# Reshaping a minibinder against an AbrB/MazE/SpoVT family protein

The target was an AbrB/MazE/SpoVT family DNA-binding domain-containing protein from Nitrososphaerota, possibly just one domain of it. Its binding site combined a β-strand available for backbone pairing with an aromatic surface bordered by charged residues.

Target sequence: MPKAVSVTKKIGKTFKQYGRVTIPQKMLKHSKRREVTVVLEDMRYVFEADKYGRIYLPPEIRQRVEDMQVIEVATSDGNVLVKFKRF

Starting minibinder, 64 residues: HPERLEAHVLRQPDDGKRYLMIQVYRRVGNVVRLAASDELYPRGGRFSRRRIRRVIRRLLRRVQ

Here is the predicted structure of the unmutated complex.
């Protein structure tokens, strides 16, 4: 199994409405306390995924990525990182 | 102030039933952490204000 796993997903309605990002459970199994870090330029937003692997971002984070198209979820050294990308 | 509350009406993925997600966030410097969260399920198709207030109090106590 590769040490670093990455998945990408198009930003959709549920993210725009609720700020929901679903993290694959296999990415969370090595994460301490099911922590997920959303990295935006100068800020880090740390969440604990629920039992379904979901995190919910507040509106201010959603606004900062309003013009982005893709959510990237990656593992690195036991951490789950979420980044937003523009095509 | 560092604490902020958010509430979201959501649906379970497997059966579509509604629930309310209540979240408390805390900011320290450039890090914003979800400090606590909980879920509330409707009774009689509703979320009573009393039950919501109880959940909020419990969450705020947890982040002390």

All structures and binding outcomes here came from computational prediction, and none was measured.

In the starting model, binder Asn30, Val32 and Leu34, running from a loop into the third strand, paired their backbones with target Arg44 and Val46. Along that stretch, binder Val32 lay against target Tyr45 and binder Leu34 against target Phe47. Leu10 on the binder's first strand, together with Tyr19, Met21 and Tyr25 on its second, gathered around target Tyr56. Each mutant was made from the current lead, initially this design, and compared with it.

## R4K, Q23R and N30E

Together, R4K, Q23R and N30E were predicted to weaken binding greatly. Binder Arg4 had formed a salt bridge with target Glu60, binder Gln23 had grazed target Tyr56, and binder Asn30 had hydrogen-bonded to the backbone of target Asp42. The mutant could not be placed reliably. A glutamate near that aspartate might be repelled, but no substitution could be singled out.

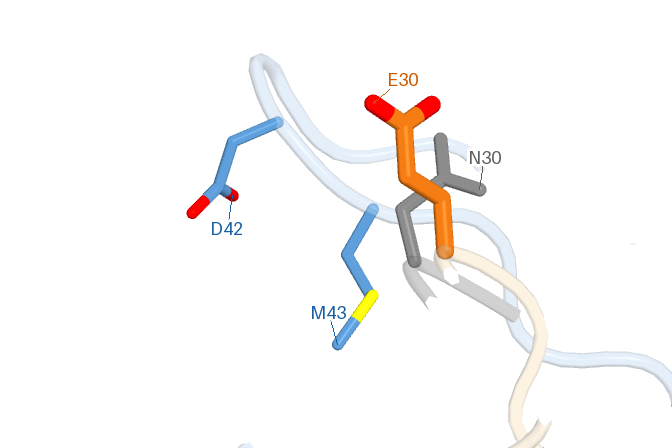
Binder N30E beside target Asp42 and Met43, with the old side chain gray, the new one orange and target residues blue. These views use one predicted model apiece and draw its polar contacts as dashes; the text goes by what most predictions agree on, which may be fewer bonds.

## E39R

E39R was computed to be unfavorable. Glu39, on the binder's third strand, had made no consistent contact with the target, and the mutant's position was uncertain, so the contacts offered no explanation.

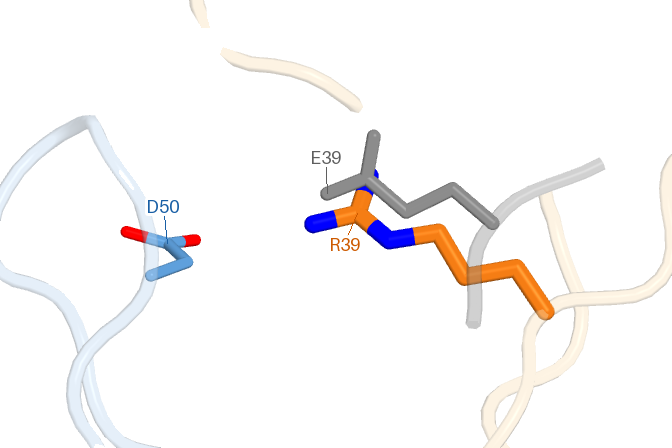
Binder E39R with target Asp50.

## P13L, R33E and L34M

The mutant carrying P13L, R33E and L34M was predicted to weaken binding. Binder Pro13 had rested on target Arg54 and binder Leu34 on target Phe47, while binder Arg33 had formed a salt bridge with target Glu35. No dependable complex emerged. Reversing a salt bridge's charge was a plausible cause, although either packing change could have contributed.

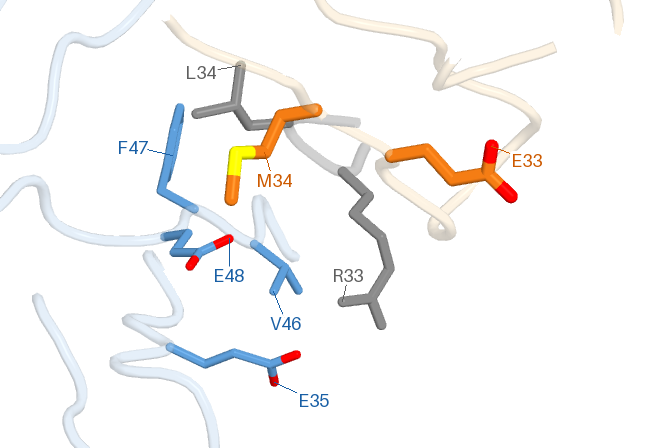
Binder L34M and R33E laid onto the earlier pose, with target Glu35, Val46, Phe47 and Glu48.

## Y25Q

Y25Q was computed to be strongly favorable, and this mutant became the current lead. Binder Tyr25 had lain against target Phe47 and Pro58 and hydrogen-bonded to the backbone of target Tyr56, whereas glutamine only brushed target Pro58 and Glu60.

Elsewhere, binder Arg11 gained a backbone hydrogen bond to target Arg20, and binder Leu34 reached target Tyr45. Against that, binder Glu6 left target Pro58, and binder Arg33 approached the target's own Arg33. Perhaps the substitution let the rest of the sheet settle better, since the local contacts alone did not explain the gain.

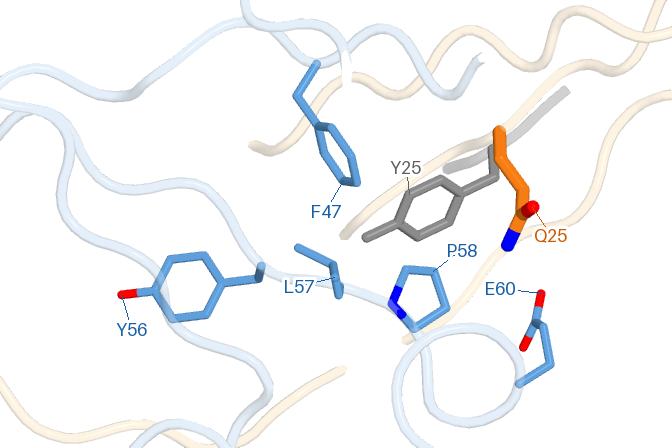
Binder Y25Q among target Phe47, Tyr56, Leu57, Pro58 and Glu60.

## Y19F, E39R and R62A

Combining Y19F, E39R and R62A left predicted binding about the same, and the set was dropped. In a shifted pose, binder Arg39 formed a salt bridge with target Asp50 and a hydrogen bond to target Tyr56. Meanwhile, binder Phe19 lacked the hydroxyl that had bonded to that tyrosine, and Ala62 in the binder's helix gave up a salt bridge with target Glu48. Gains and losses may have cancelled.

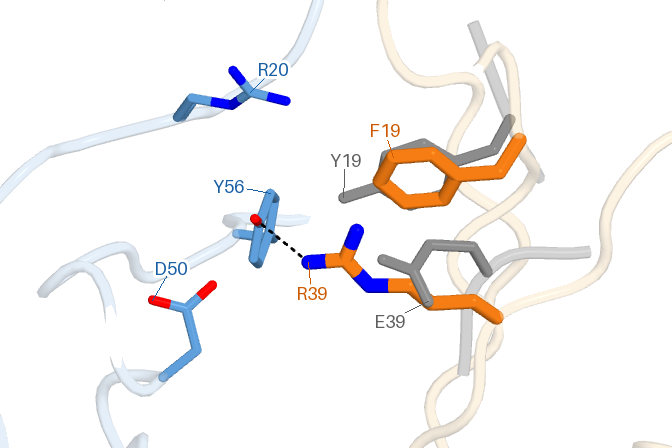
Binder E39R and Y19F with target Arg20, Asp50 and Tyr56, the old binder laid onto the new pose.

## M21T

M21T was predicted to weaken binding sharply. Binder Met21 had pressed against target Tyr56, and the mutant found no convincing placement. A short, polar threonine was probably a poor partner for that ring.

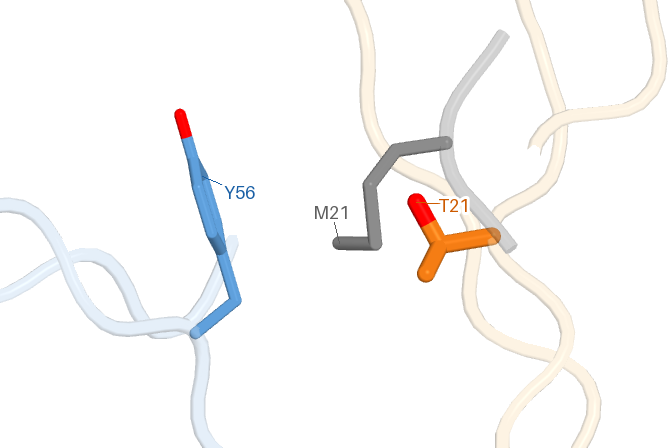
Binder M21T beside target Tyr56.

## V9A, N30D and V31I

V9A, N30D and V31I were computed to be highly unfavorable as a group. Binder Val9 had only skimmed target Tyr18, as had binder Val31 target Arg44 and Val46, while binder Asn30 had paired its backbone with target Arg44. The new arrangement was unresolved. An acid at binder position 30 was again suspect, but again came with other substitutions.

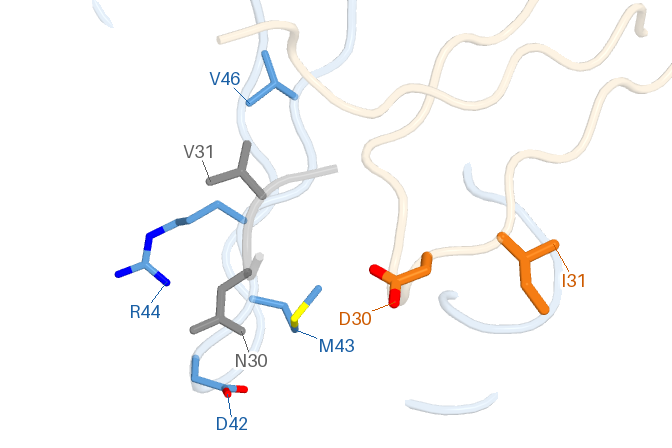
Binder N30D and V31I laid onto the earlier pose, with target Asp42, Met43, Arg44 and Val46.

## R11V, Q12W and L34W

Introducing R11V, Q12W and L34W was predicted to weaken binding severely. Binder Arg11 had made a backbone hydrogen bond to target Arg20, binder Gln12 had lightly touched target Arg54, and binder Leu34 had nestled among target Tyr45, Phe47 and Pro58. Tryptophan might have overfilled the leucine's space, though the lack of a trustworthy pose left the cause open.

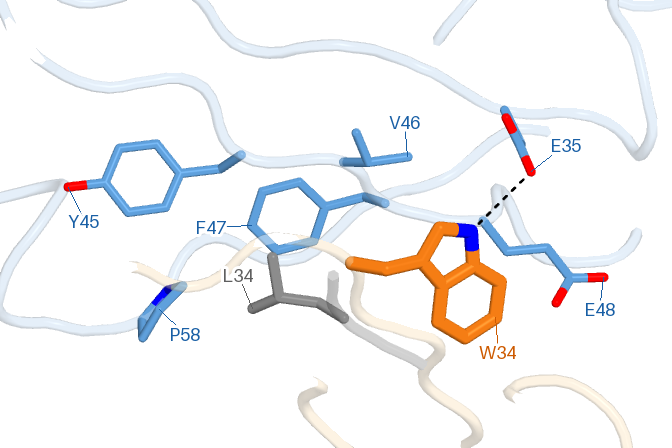
Binder L34W among target Glu35, Tyr45, Val46, Phe47, Glu48 and Pro58.

## P13E

P13E was predicted to strengthen binding and joined Y25Q in the current lead. Pro13, on the binder's first strand, had leaned on target Arg54. With the pose shifted, glutamate lay against target Tyr18, hydrogen-bonded to it, and made a backbone hydrogen bond to target Arg20. Neighboring binder Gln12 engaged target Tyr18, Arg20 and Tyr56.

Proline restricts the backbone, so replacing it may have helped this network form. The gain apparently outweighed the contacts that binder Leu10, Arg11 and Arg27 lost with target Tyr18, Arg20 and Met43, respectively.

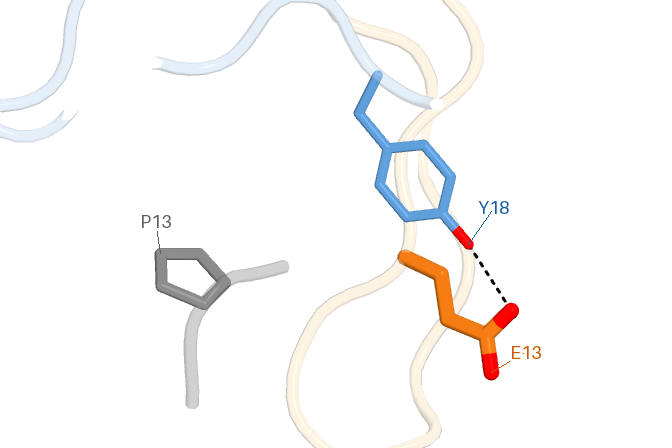
Binder P13E beside target Tyr18, the old binder laid onto the new pose.

## Y19D

Y19D was computed to be very unfavorable. Binder Tyr19's hydrogen bond to target Tyr56 disappeared, and aspartate found no lasting partner. Binder Gln12 and Glu13 also lost their hydrogen bonds to target Arg20, suggesting that a short, charged residue here unsettled the neighboring strand.

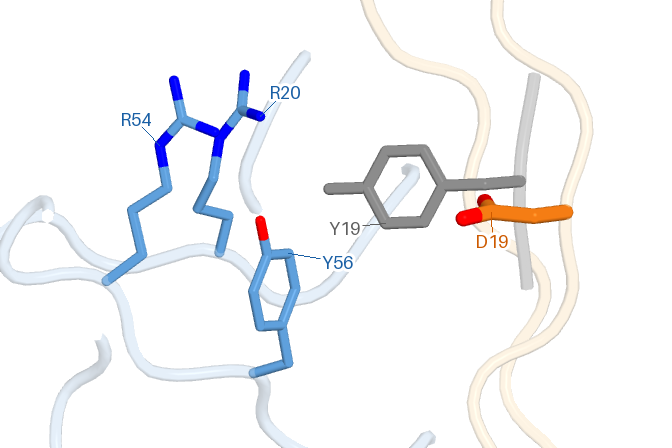
Binder Y19D with target Arg20, Arg54 and Tyr56.

## E13D

E13D was predicted to weaken binding greatly. Aspartate kept none of binder Glu13's contacts with target Tyr18 and Arg20, and binder Gln12 lost its network too. New contacts, including a hydrogen bond from binder Gln25 to target Glu60, did not compensate. With charge unchanged and the side chain one methylene shorter, reach was the likely problem.

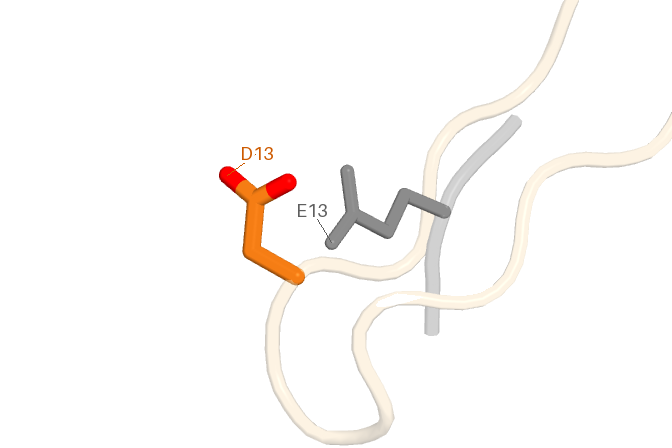
Binder E13D, the old binder laid onto the new pose, with no target residue near enough to draw.

## Y19L

Y19L was computed to be roughly neutral and was not kept. The hydrogen bond to target Tyr56 was lost, as was binder Asp14's salt bridge with target Arg54, while binder Glu39 no longer sat near the like-charged target Asp50. The tyrosine's hydrogen bond thus looked dispensable, and aspartate's penalty more likely reflected its charge or lack of hydrophobic bulk.

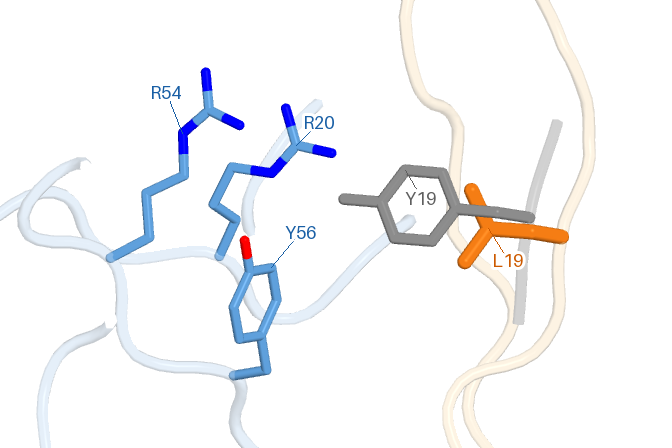
Binder Y19L with target Arg20, Arg54 and Tyr56.

## R11P, S37R and V63A

R11P, S37R and V63A together were predicted to strengthen binding, and all entered the current lead. Where binder Ser37 had lacked a stable partner, arginine reached from the third strand to hydrogen-bond with the backbone of target Glu48 and Ala49 and rest against target Asp50. Binder residue 11 stayed at the fringe of target Tyr18, and helical residue 63 had no persistent contact before or after. A long, positive donor suited this acidic patch, although the mutant did not isolate its contribution.

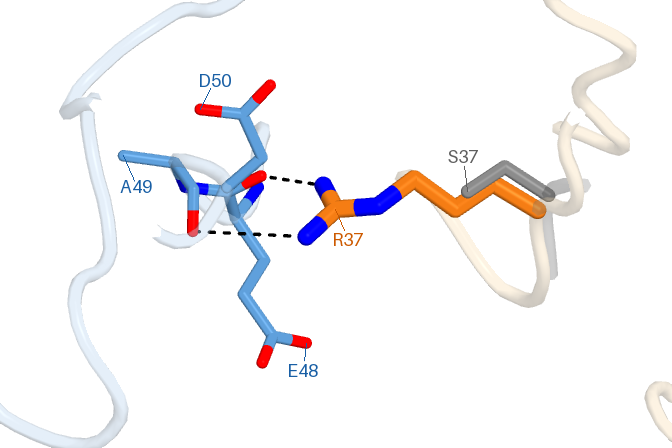
Binder S37R beside target Glu48, Ala49 and Asp50.

## L34K

With L34K, predicted binding weakened drastically. Binder Leu34 had paired its backbone with target Val46 and covered target Phe47, but the mutant had no well-defined binding mode. Burying a charge against that ring was probably costly.

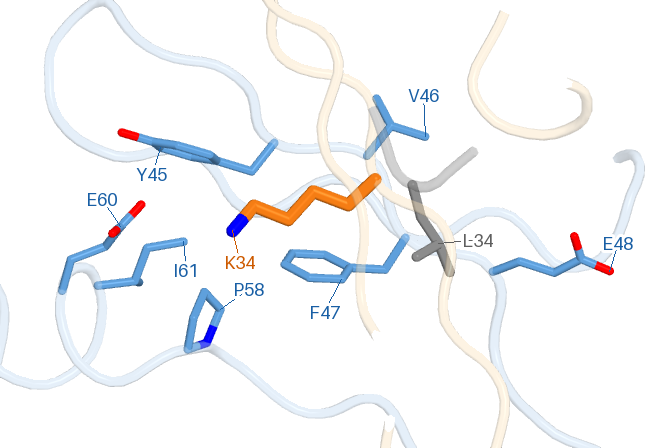
Binder L34K among target Tyr45, Val46, Phe47, Glu48, Pro58, Glu60 and Ile61.

## H8Y

H8Y, on the binder's first strand, was computed to be unfavorable. Both histidine and tyrosine sat against target Pro58, so the contacts did not account for the difference.

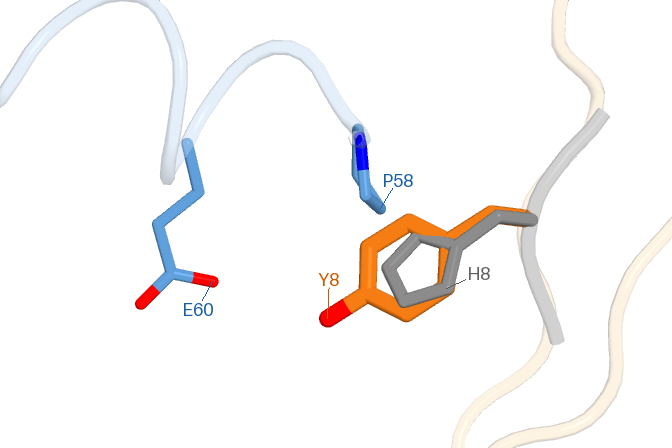
Binder H8Y with target Pro58 and Glu60.

## M21V

Predicted binding was essentially unchanged by M21V, and the current lead kept methionine. Valine preserved the contact with target Tyr56. Because valine and threonine are similar in shape, the earlier threonine penalty probably came from polarity rather than size.

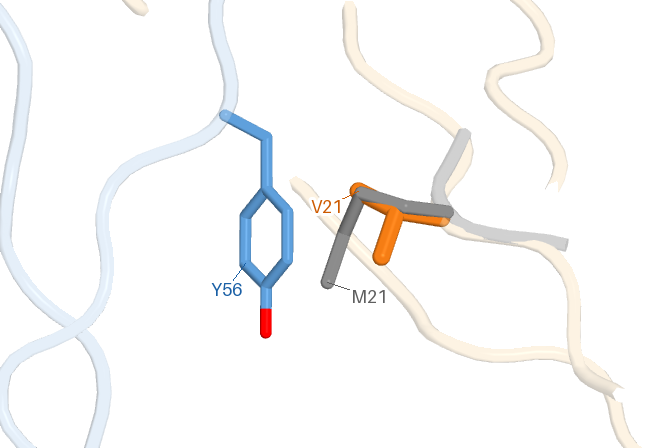
Binder M21V beside target Tyr56.

## R37E

R37E was predicted to weaken binding. Glutamate lost the arginine's hydrogen bonds to the backbone of target Glu48 and Ala49 and merely grazed target Glu48 and Tyr56. Binder Asn30 also lost its bond to target Asp42. This supported a role for the arginine, since a carboxylate cannot donate those bonds and would face like charges here.

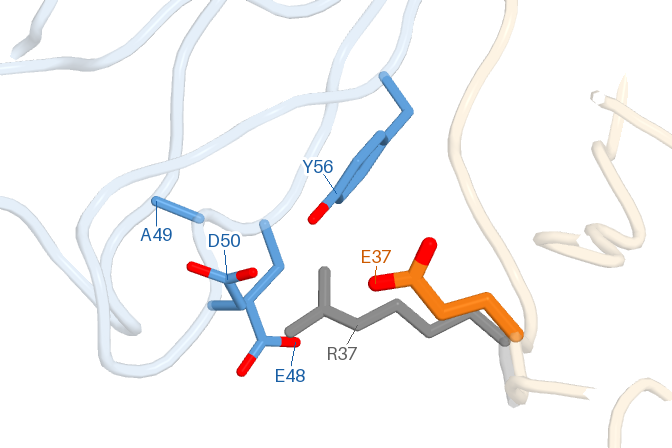
Binder R37E with target Glu48, Ala49, Asp50 and Tyr56.

## E13R, Y19F and Q25F

The combination of E13R, Y19F and Q25F was computed to be about neutral and was set aside. Binder Arg13 kept the packing against target Tyr18 and the backbone hydrogen bond to target Arg20, though not the bond to Tyr18, which fitted length mattering more than charge. Binder Phe19 lost the hydrogen bond to target Tyr56, binder Phe25 settled against target Phe47 and Pro58, and binder Leu10 reached target Pro59. A ring at binder position 25 was tolerated here, so bulk alone seemed unlikely to explain the Y25Q gain.

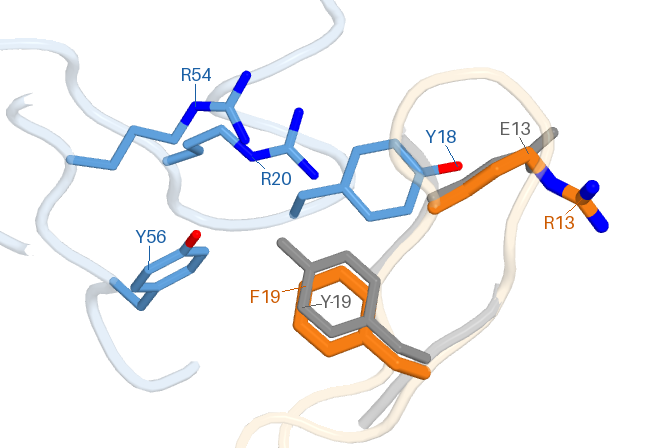
Binder E13R and Y19F with target Tyr18, Arg20, Arg54 and Tyr56.

## L34N

L34N was computed to be strongly unfavorable. Asparagine retained the backbone pairing with target Val46 and the contact with target Phe47. However, binder Leu10 left target Tyr56, and binder Glu13 and Arg37 lost hydrogen bonds to target Tyr18 and Glu48, respectively, while binder Arg27 regained target Met43. A polar amide on this hydrophobic surface may have loosened the wider interface.

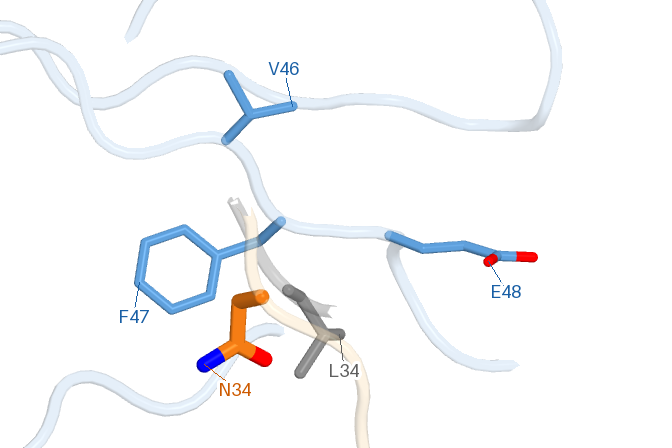
Binder L34N beside target Val46, Phe47 and Glu48.

## What this target wants from a binder

The best design carried R11P, P13E, Y25Q, S37R and V63A. Its interface was modelled with confidence, and its predicted binding was far stronger than that of the starting design.

Final sequence: HPERLEAHVLPQEDDGKRYLMIQVQRRVGNVVRLAARDELYPRGGRFSRRRIRRVIRRLLRRAQ

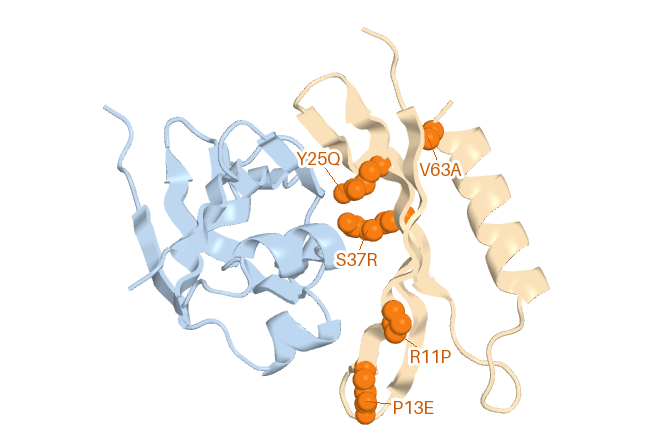
The final complex, with the target pale blue, the binder pale orange and side chains that differ from the start as orange spheres.

The predictions favored a binder that paired the backbone of residues 30, 32 and 34 with target Arg44 and Val46 and covered the nearby aromatic rings with nonpolar side chains. That meant leucine at binder position 34 against target Phe47, and methionine or valine at binder position 21 against target Tyr56.

Around this core, they favored binder Gln12 and a long side chain at position 13, such as glutamate, to engage target Tyr18 and Arg20, along with binder Arg37 at the target's acidic Glu48 to Asp50 stretch. On the binder's second strand, glutamine was much preferred to tyrosine at position 25, while position 19 accepted tyrosine, leucine or, in combined mutants, phenylalanine.

The binder substitutions they argued against were lysine or asparagine at 34, threonine at 21, aspartate at 13 or 19, glutamate at 37 and tyrosine at 8. Arginine at 39 was unfavorable alone in the starting design. Acids at 30 or 33 and tryptophan at 34 also looked risky, although these appeared only alongside other substitutions.